Side-chain substitutions in a minibinder against holo-[acyl-carrier-protein] synthase

The target, holo-[acyl-carrier-protein] synthase from unclassified Bacillota: MIGVDIIKISRVYNLQDDFPERILSSDEYKRYLSFEDEENKARFLATRWASKEAYVKASGNKTIDFRKISVMSDESGRPHLYVNGKECGEVSLSHDGYAIAVVLIKE

The starting minibinder: QSSNRTLSHEEMIEIIKQYPDKIYFSPDRFQFSPEIRDAMLQDEVDSLREIGFTDKEIAKVFKNNFGLDIKIDENGKLHKV

Folding the sequences together gives this model.
Amino acid sequence: MIGVDIIKISRVYNLQDDFPERILSSDEYKRYLSFEDEENKARFLATRWASKEAYVKASGNKTIDFRKISVMSDESGRPHLYVNGKECGEVSLSHDGYAIAVVLIKE
Amino acid sequence: QSSNRTLSHEEMIEIIKQYPDKIYFSPDRFQFSPEIRDAMLQDEVDSLREIGFTDKEIAKVFKNNFGLDIKIDENGKLHKV
């Protein structure tokens, strides 16, 4: 099963201040806060938001709390998707004005 | 960013265009204000137009994937039906 999403990165500037806490897992939120510049914060937030929307489509789990999904990069920079602490599927991310996410889950 | 498959931004766009029925966006999940919700829906129209979707294709995505009936006027502005 595949899911895709596209999010305009600049949209995240207009959201409520608590929005990152509403969607990011605890380890994602720590990483989010570690960025010193607003552009990197926005790219990180938008890509994780897009990947979680794509996960919902791929999994069919429309009621999942996004904070239970974690998308974190390894040492090589490759993103990994975790749900309730367990790695599942594959995720690809890119950004260039828009954040794009593709999630692939085995049946 | 990176992936095991090393997909470029352009390659990611091609995947979206090959799988229009797999585009997902949940405008009501976080109870945004009506103003922000409408802006996010317009962002989605703008993004799909920029990567090459026609207005008819975009309306089809909204109806089939998001459950929303929309019209897009000659200026690219979204109107709810």
């Amino acid at each position: 099963m595949i899911g895709v999403d596209i999010i305009k990165i600049s949209r995240v500037y207009n959201l409520q201040d608590d929005f990152p806490e509403r969607i990011l897992s605890s380890d994602e939120y720590k990483r989010y806060l570690s960025f010193e510049d607003e552009e990197n914060k926005a790219r990180f937030l938008a890509t994780r938001w897009a990947s979680k929307e794509a996960y919902v489509k791929a999994s069919g789990n429309k009621t999942i709390d996004f904070r239970k999904i974690s998308v974190m990069s390894d040492e090589s920079g490759r993103p990994h998707l975790y749900v309730n602490g367990k790695e599942c599927g594959e995720v690809s991310l890119s950004h260039d004005g828009y954040a794009i996410a593709v999630v692939l889950i085995k049946e | 960013q990176s992936s095991n498959r090393t997909l470029s931004h352009e390659e990611m766009i091609e995947i979206i265009k090959q799988y229009p029925d797999k585009i997902y966006f949940s405008p009501d999940r976080f109870q945004f204000s009506p103003e922000i919700r409408d802006a996010m829906l317009q962002d989605e129209v703008d993004s799909l137009r920029e990567i090459g979707f026609t207005d008819k294709e975009i309306a089809k995505v909204f109806k089939n994937n998001f459950g929303l009936d929309i019209k897009i006027d000659e200026n690219g502005k979204l109107h709810k039906v």

The site spanned a β-sheet and neighboring helices of the target. The binder's first helix lay against the strands bearing target Val4, Ser92, Ile100 and Val102. A long binder loop made backbone hydrogen bonds with target Val4, passed Glu53 and reached a helical surface around Phe19, Trp49 and Phe66. The second helix ran by target Ile6, Lys8, Arg11 and Tyr98.

All structures here were computed, and every effect on binding is a prediction, not a measurement. Each variant was built on and compared with the template, the best design up to that point, beginning with the starting sequence.

1. Binder Ile36, in the second helix, was changed to Ser. The isoleucine had only grazed target Asn14 and Leu15. The substitution was predicted to be strongly deleterious. Serine made no stable contact, and binder Phe32 lost its packing on target Trp49. Ile36 may have braced the neighboring loop, since its own contacts seemed too light to explain the effect.

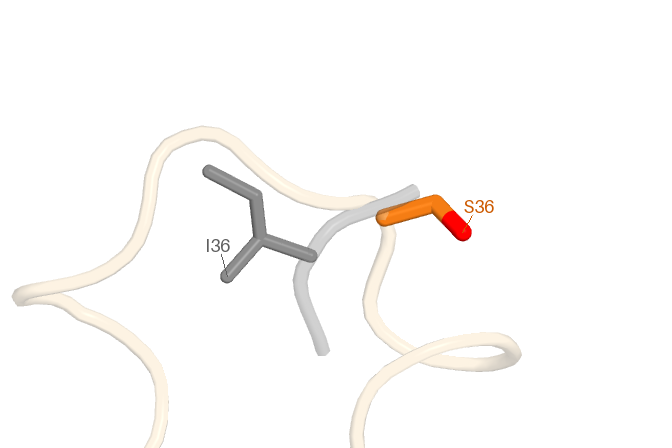
Ile36 to Ser, with the old binder overlaid on the new pose; close-ups show the old side chain in gray, the new in orange and target residues in blue, though none is near enough here. Only one of the repeated predictions is pictured each time, with dashes for its possible hydrogen bonds; the text counts only contacts that most of the models share.

2. This variant combined Met40 to Tyr and Ser47 to Ile in the second helix. Met40 had packed against target Arg11 and Trp49, and Ser47 against Ile6 and Tyr98. Together they were predicted to be strongly deleterious. Tyr40 kept Arg11 but lost Trp49, while Ile47 kept Tyr98 and traded Ile6 for Lys8. A rigid ring may have fitted less well than flexible methionine, but neither change was tested alone.

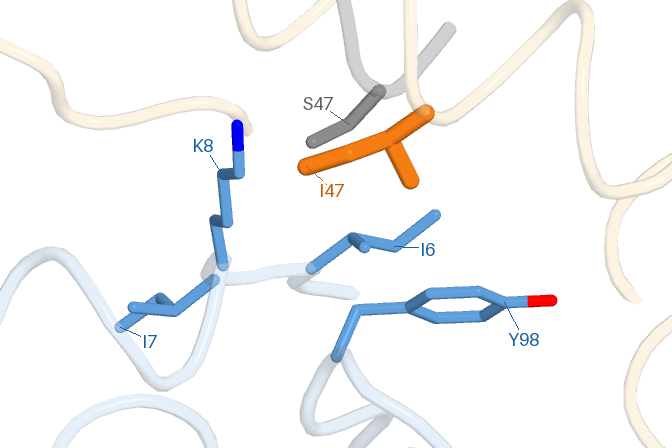
Ser47 to Ile, with target Ile6, Ile7, Lys8 and Tyr98.

3. Phe32, a binder loop residue resting on target Leu15, Phe19 and Trp49, became Asp. The predicted effect was deleterious. Aspartate left that patch and merely brushed target Gln16, probably because a short, charged side chain is costly to bury among hydrophobic groups.

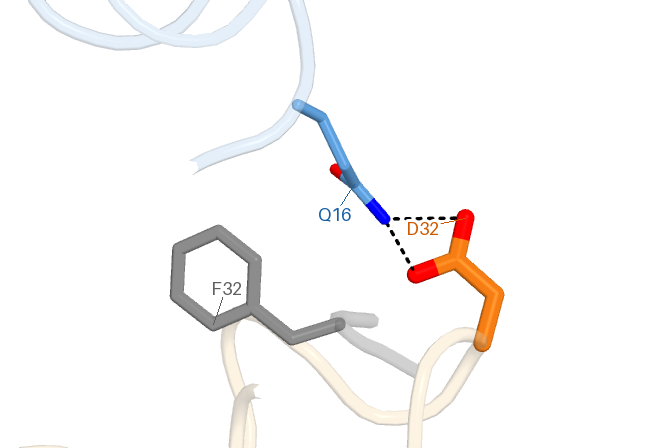
Phe32 to Asp, with the old binder overlaid on the new pose and target Gln16 drawn.

4. His9 to Asn, in the first helix, was paired with Asp43 to Glu, in the second. His9 had hydrogen-bonded to target Ser94 and packed on it, His95, Asp96 and Ile100; Asp43 had formed salt bridges with target Lys8 and Arg11. The prediction was strongly deleterious. Asn9 hydrogen-bonded to Ser94 and Asp96 but lost His95 and Ile100, and Glu43 bridged only to Arg11. Either change could have been responsible, however conservative they looked.

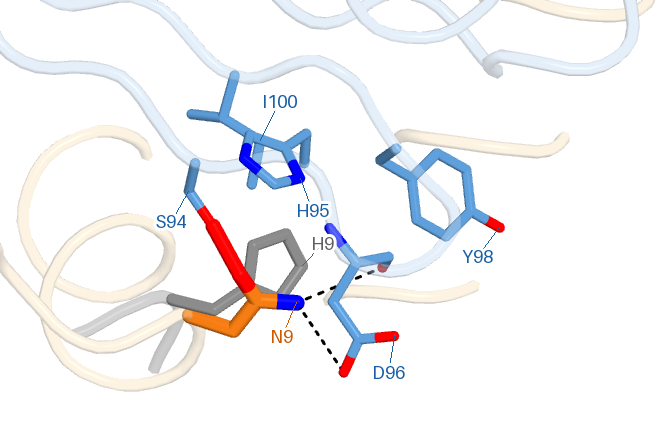
His9 to Asn, with target Ser94, His95, Asp96, Tyr98 and Ile100.

5. In the binder loop, Phe30 was cut back to Ala. Its ring had sat among target Phe19, Arg22, Ile23 and Phe66. This was predicted to be deleterious. The backbone hydrogen bond to Arg22 survived but the packing did not, which suggested that the value of the position lay in filling this largely hydrophobic pocket.

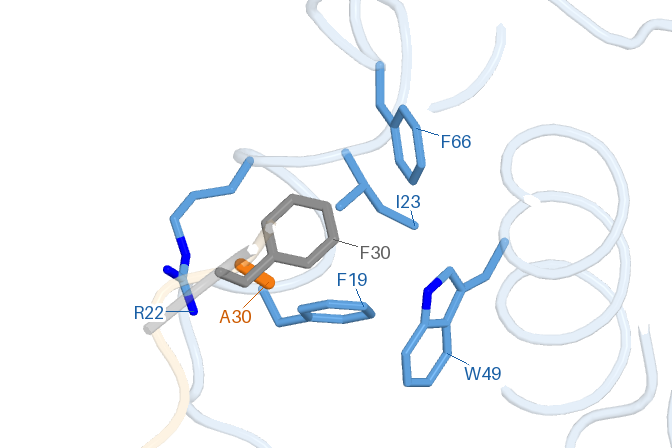
Phe30 to Ala, with target Phe19, Arg22, Ile23, Trp49 and Phe66.

6. Asn4 to Ile, near the binder's N-terminus, came with Glu44 to Gln, in the second helix. Asn4 had lightly touched target Arg78, and Glu44 had lain close to the like-charged target Asp5. The pair was predicted to be beneficial and became the template. Ile4 had no stable contact in this model, while Gln44 hydrogen-bonded to the backbone of target Ile6. Replacing a repelled carboxylate with a neutral amide was a plausible cause, although the two substitutions were not separated.

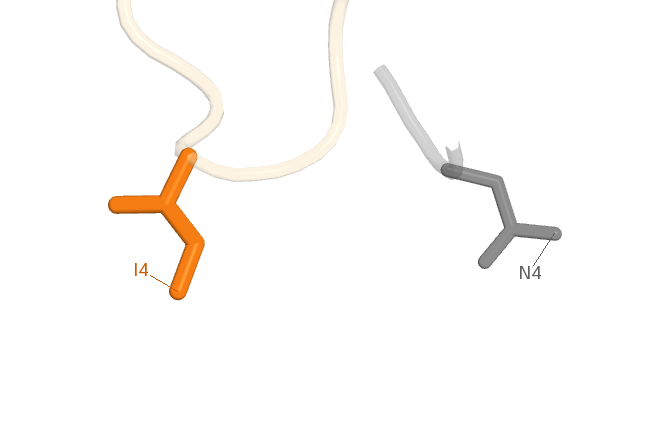
Asn4 to Ile, with the old binder overlaid on the new pose and no target residue near enough to draw.

7. The binder next received His9 to Leu and Ser47 to Ala. His9 had held its hydrogen bond and packing around target Ser94, while Ser47 now packed only on target Tyr98. The variant was predicted to be neutral, so the template stayed. Leu9 just skimmed Ser94, Asp96 and Ile100, and Ala47 still met Tyr98. Unless the changes offset each other, neither the histidine's hydrogen bond nor the serine's hydroxyl was essential.

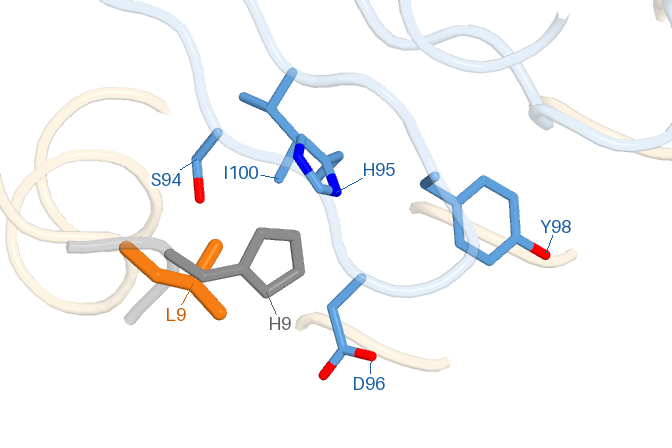
His9 to Leu, with target Ser94, His95, Asp96, Tyr98 and Ile100.

8. Phe30 to Lys was combined with Ser47 to Glu, replacing the binder's ring in the target's Phe19 pocket and its small residue beside target Tyr98. A strongly deleterious effect was predicted. Lys30 found no lasting contact; Glu47 packed along target Ile6, Ile7 and Lys8 and hydrogen-bonded to the Lys8 backbone. Emptying the pocket probably contributed, as with alanine, but the share due to glutamate was unknown.

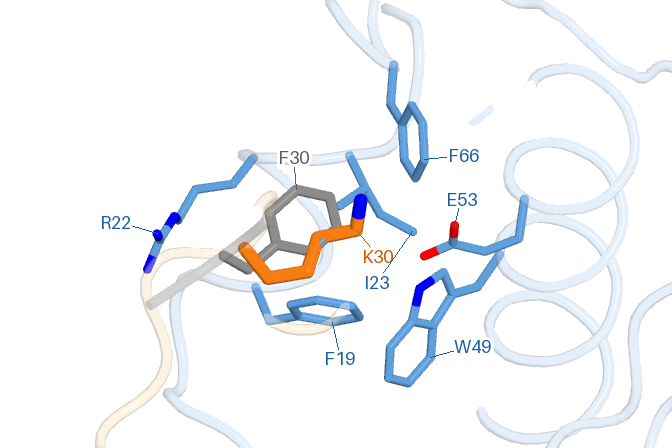
Phe30 to Lys, with target Phe19, Arg22, Ile23, Trp49, Glu53 and Phe66.

9. This variant carried Asp43 to Ser and Ile51 to Leu, both in the second helix. Asp43 had packed on target Lys8 and formed a salt bridge with Arg11, and Ile51 had grazed target Ile6. The combination was predicted to be neutral and was not kept. Ser43 packed on Arg11 without a salt bridge, and Leu51 settled against Ile6. The bridge may have been dispensable, or the extra packing may have compensated.

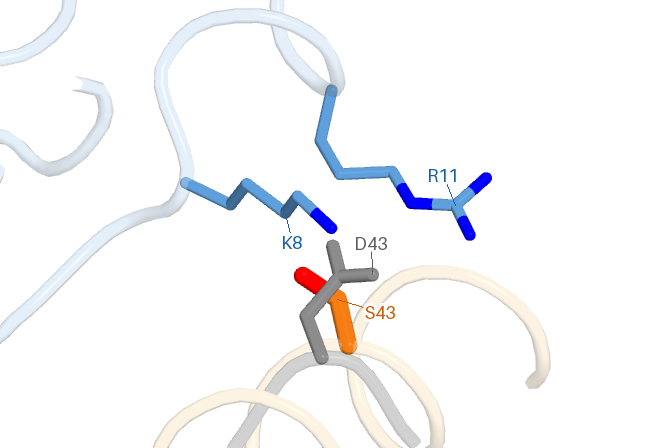
Asp43 to Ser, with target Lys8 and Arg11.

10. Binder Gln31, a loop residue with no stable target contact, became Phe. The change was predicted to be deleterious. The new ring hardly reached target Arg22, and the adjacent binder Phe30 lost its packing on that arginine. The added bulk may have disturbed its neighbor without finding a pocket of its own.

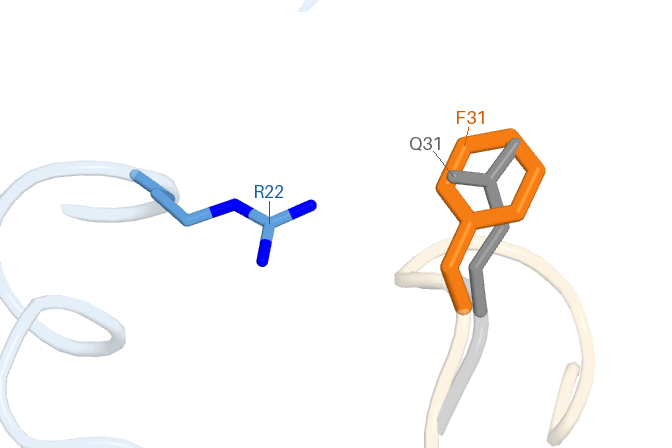
Gln31 to Phe, with target Arg22.

11. Gln1 to Met, at the binder's N-terminus, accompanied Ala39 to Gln, in the second helix. Gln1 had made no lasting contact, and Ala39 had brushed target Arg11. The predicted outcome was neutral, and neither was retained. Met1 packed on target Ile2, and Gln39 packed on and hydrogen-bonded to Arg11. These flexible side chains may have cost as much to order as their contacts returned.

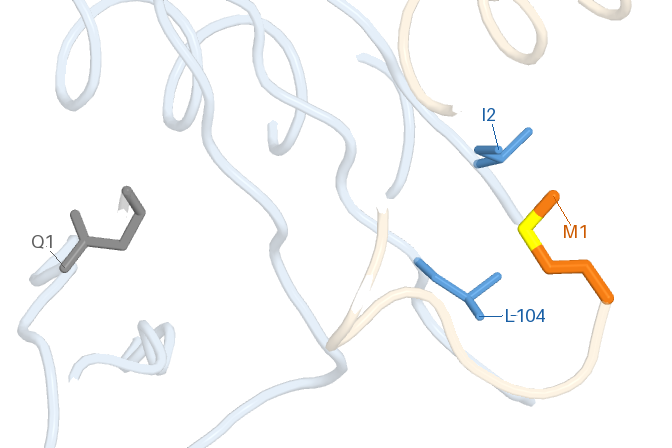
Gln1 to Met, with the old binder overlaid on the new pose and target Ile2 and Leu104 drawn.

12. Ahead of the first helix, Ser3 to Arg was paired with Leu7 to Phe. Ser3 had lacked a stable partner, and Leu7 had lightly touched target Ser92. This too was predicted to be neutral and was set aside. Arg3 remained free, while Phe7 packed on Ser92, a small polar residue that presumably offered a ring little hydrophobic surface.

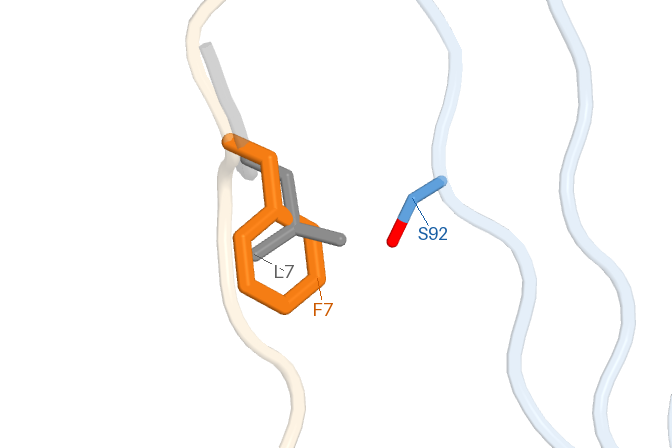
Leu7 to Phe, with target Ser92.

13. Two binder loop residues were shortened, Leu7 to Val and Ile23 to Val. They had grazed target Ser92 and Val4, respectively. The prediction was neutral, leaving the template unchanged. The valines kept the same light contacts, so side-chain size seemed to matter little at these positions.

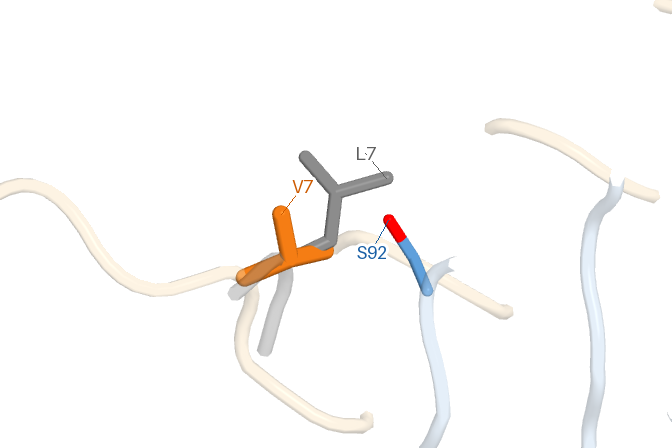
Leu7 to Val, with target Ser92.

14. Binder Ser47, packed against target Tyr98, was changed to Phe. The substitution was predicted to be beneficial, and this variant became the template. The ring kept Tyr98 and also reached target Ile6 and Ile100, probably covering a hydrophobic patch that serine and alanine were too small to span. Isoleucine and glutamate had both reached toward Lys8 and missed Ile100, though their accompanying substitutions prevented a clean comparison.

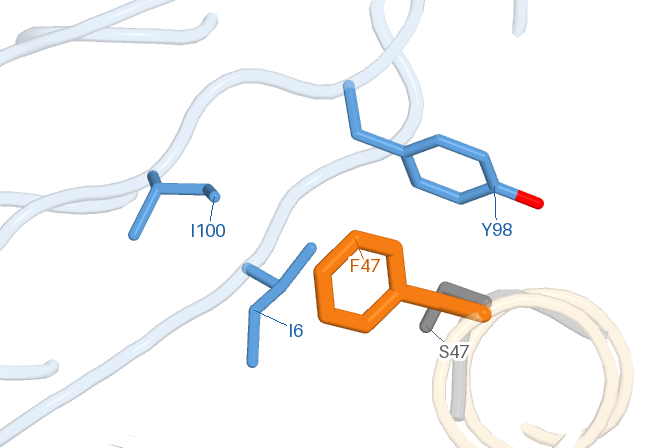
Ser47 to Phe, with target Ile6, Tyr98 and Ile100.

15. One helical turn away, binder Asp43 became Trp. The aspartate had packed on target Lys8 and paired with Arg11. The effect was predicted to be strongly deleterious. Tryptophan packed on target Ile7, Lys8, Arg11 and Tyr98, but the salt bridge disappeared and binder Met40 lost its contact with Arg11. Since serine had been tolerated without that bridge, crowding was a likelier explanation than lost charge alone.

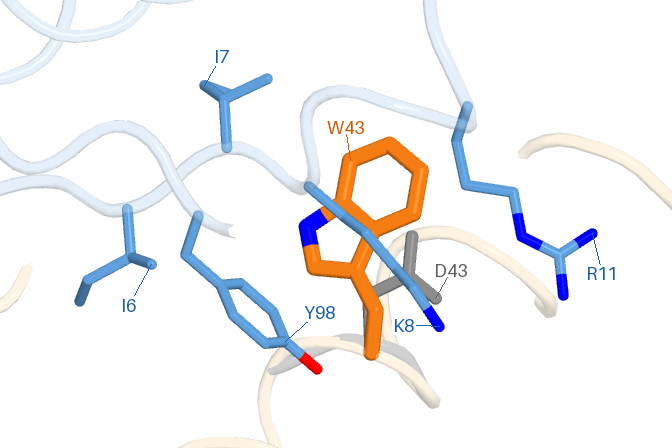
Asp43 to Trp, with target Ile6, Ile7, Lys8, Arg11 and Tyr98.

16. Ile13, in the binder's first helix and in faint contact with target Ile100, became Leu. This was predicted to be neutral and was not carried forward. Leucine touched Ile100 just as lightly, as might be expected of an isomer at the interface's margin. Binder His9 lost its packing on target Asp96 and Ile100 at no evident cost.

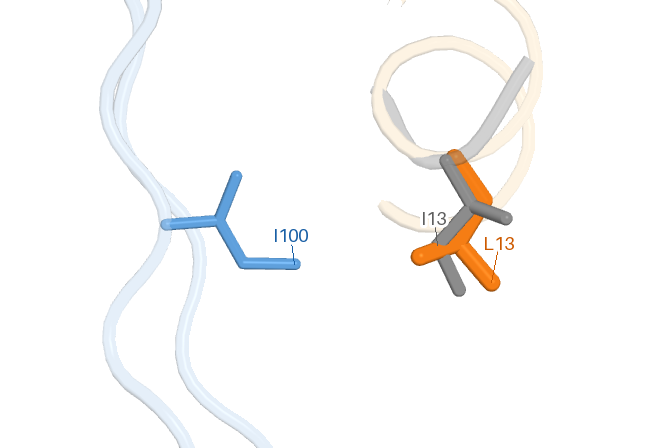
Ile13 to Leu, with target Ile100.

17. Asp43 to Glu was combined with Asp46 to Trp in the second helix. Asp43 had contacted target Lys8 and Arg11, and Asp46 had skimmed target Tyr98. The pair was predicted to be deleterious. Glu43 kept the Arg11 salt bridge and added a backbone hydrogen bond to Tyr98, while Trp46 still only grazed that tyrosine. Farther off, binder Ser26 lost its hydrogen bonds to target Glu53, although binder Arg29 gained a salt bridge there. Both variants containing Glu43 had now fared poorly, but neither isolated it.

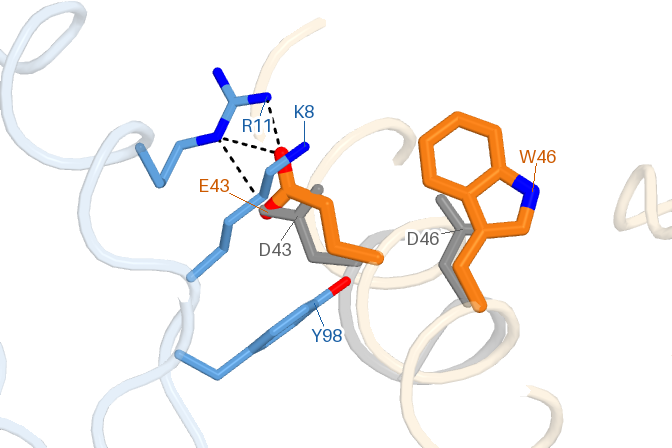
Asp43 to Glu and Asp46 to Trp, with target Lys8, Arg11 and Tyr98.

18. Binder His9, hydrogen-bonded to target Ser94 and packed on it, His95, Asp96 and Ile100, became Arg. The predicted effect was neutral, and the template stood. Arginine kept the Ser94 bond and added others to the backbone of target Asp96 and Tyr98. Meanwhile binder Met12, Ile15 and Ile16 each lost some packing on the sheet, which may have cancelled the gain.

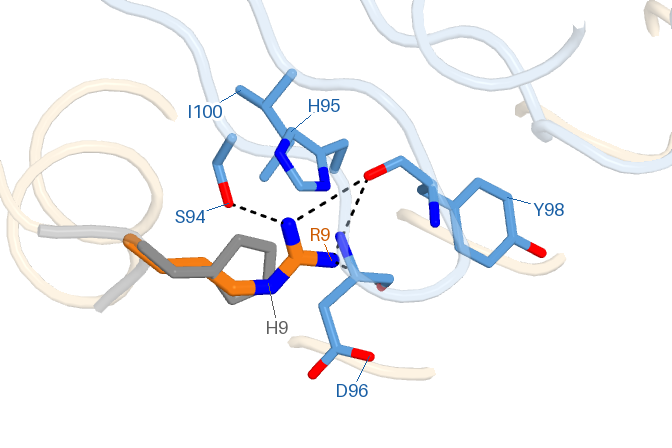
His9 to Arg, with target Ser94, His95, Asp96, Tyr98 and Ile100.

The best design was variant 14, carrying Asn4 to Ile, Glu44 to Gln and Ser47 to Phe: QSSIRTLSHEEMIEIIKQYPDKIYFSPDRFQFSPEIRDAMLQDQVDFLREIGFTDKEIAKVFKNNFGLDIKIDENGKLHKV

Its predicted binding was much improved over the start, with a confidently modelled interface. In this model binder Ile4 lay across the target strands at Glu90, Val91, Ser92, Val102, Val103 and Leu104. That contact was absent when Ile4 was introduced, so the earlier gain could not safely be assigned to Gln44 alone.

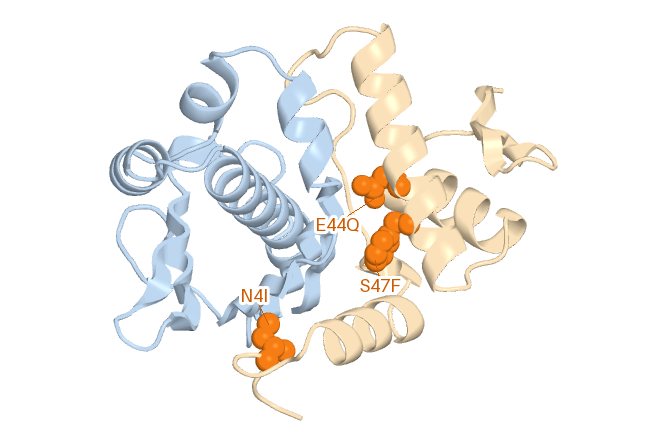
The final complex, with the target in pale blue, the binder in pale orange and side chains that differ from the start as orange spheres.

For this target, the predictions favored aromatic binder residues on three hydrophobic patches: Phe30 among target Phe19, Ile23 and Phe66, Phe32 on Leu15, Phe19 and Trp49, and Phe47 across Ile6, Tyr98 and Ile100. They also favored keeping binder Ile36 and, as a pair, hydrophobic Ile4 and uncharged Gln44 near target Asp5. Binder Met40 and a small residue at 43 appeared to suit the region around target Arg11. Binder Met12, Ile15 and Ile16 on the sheet, and the backbone pairing of Lys22 and Tyr24 with target Val4, also carried the modelled interface but were never varied. Binder positions 7, 13 and 23 tolerated the hydrophobic exchanges tried, and position 9 accepted Arg or Leu. The predictions argued against small or charged residues at 30 and 32, serine at 36, bulky rings at 31 and 43 and, less certainly, Tyr40, Asn9 and Glu43.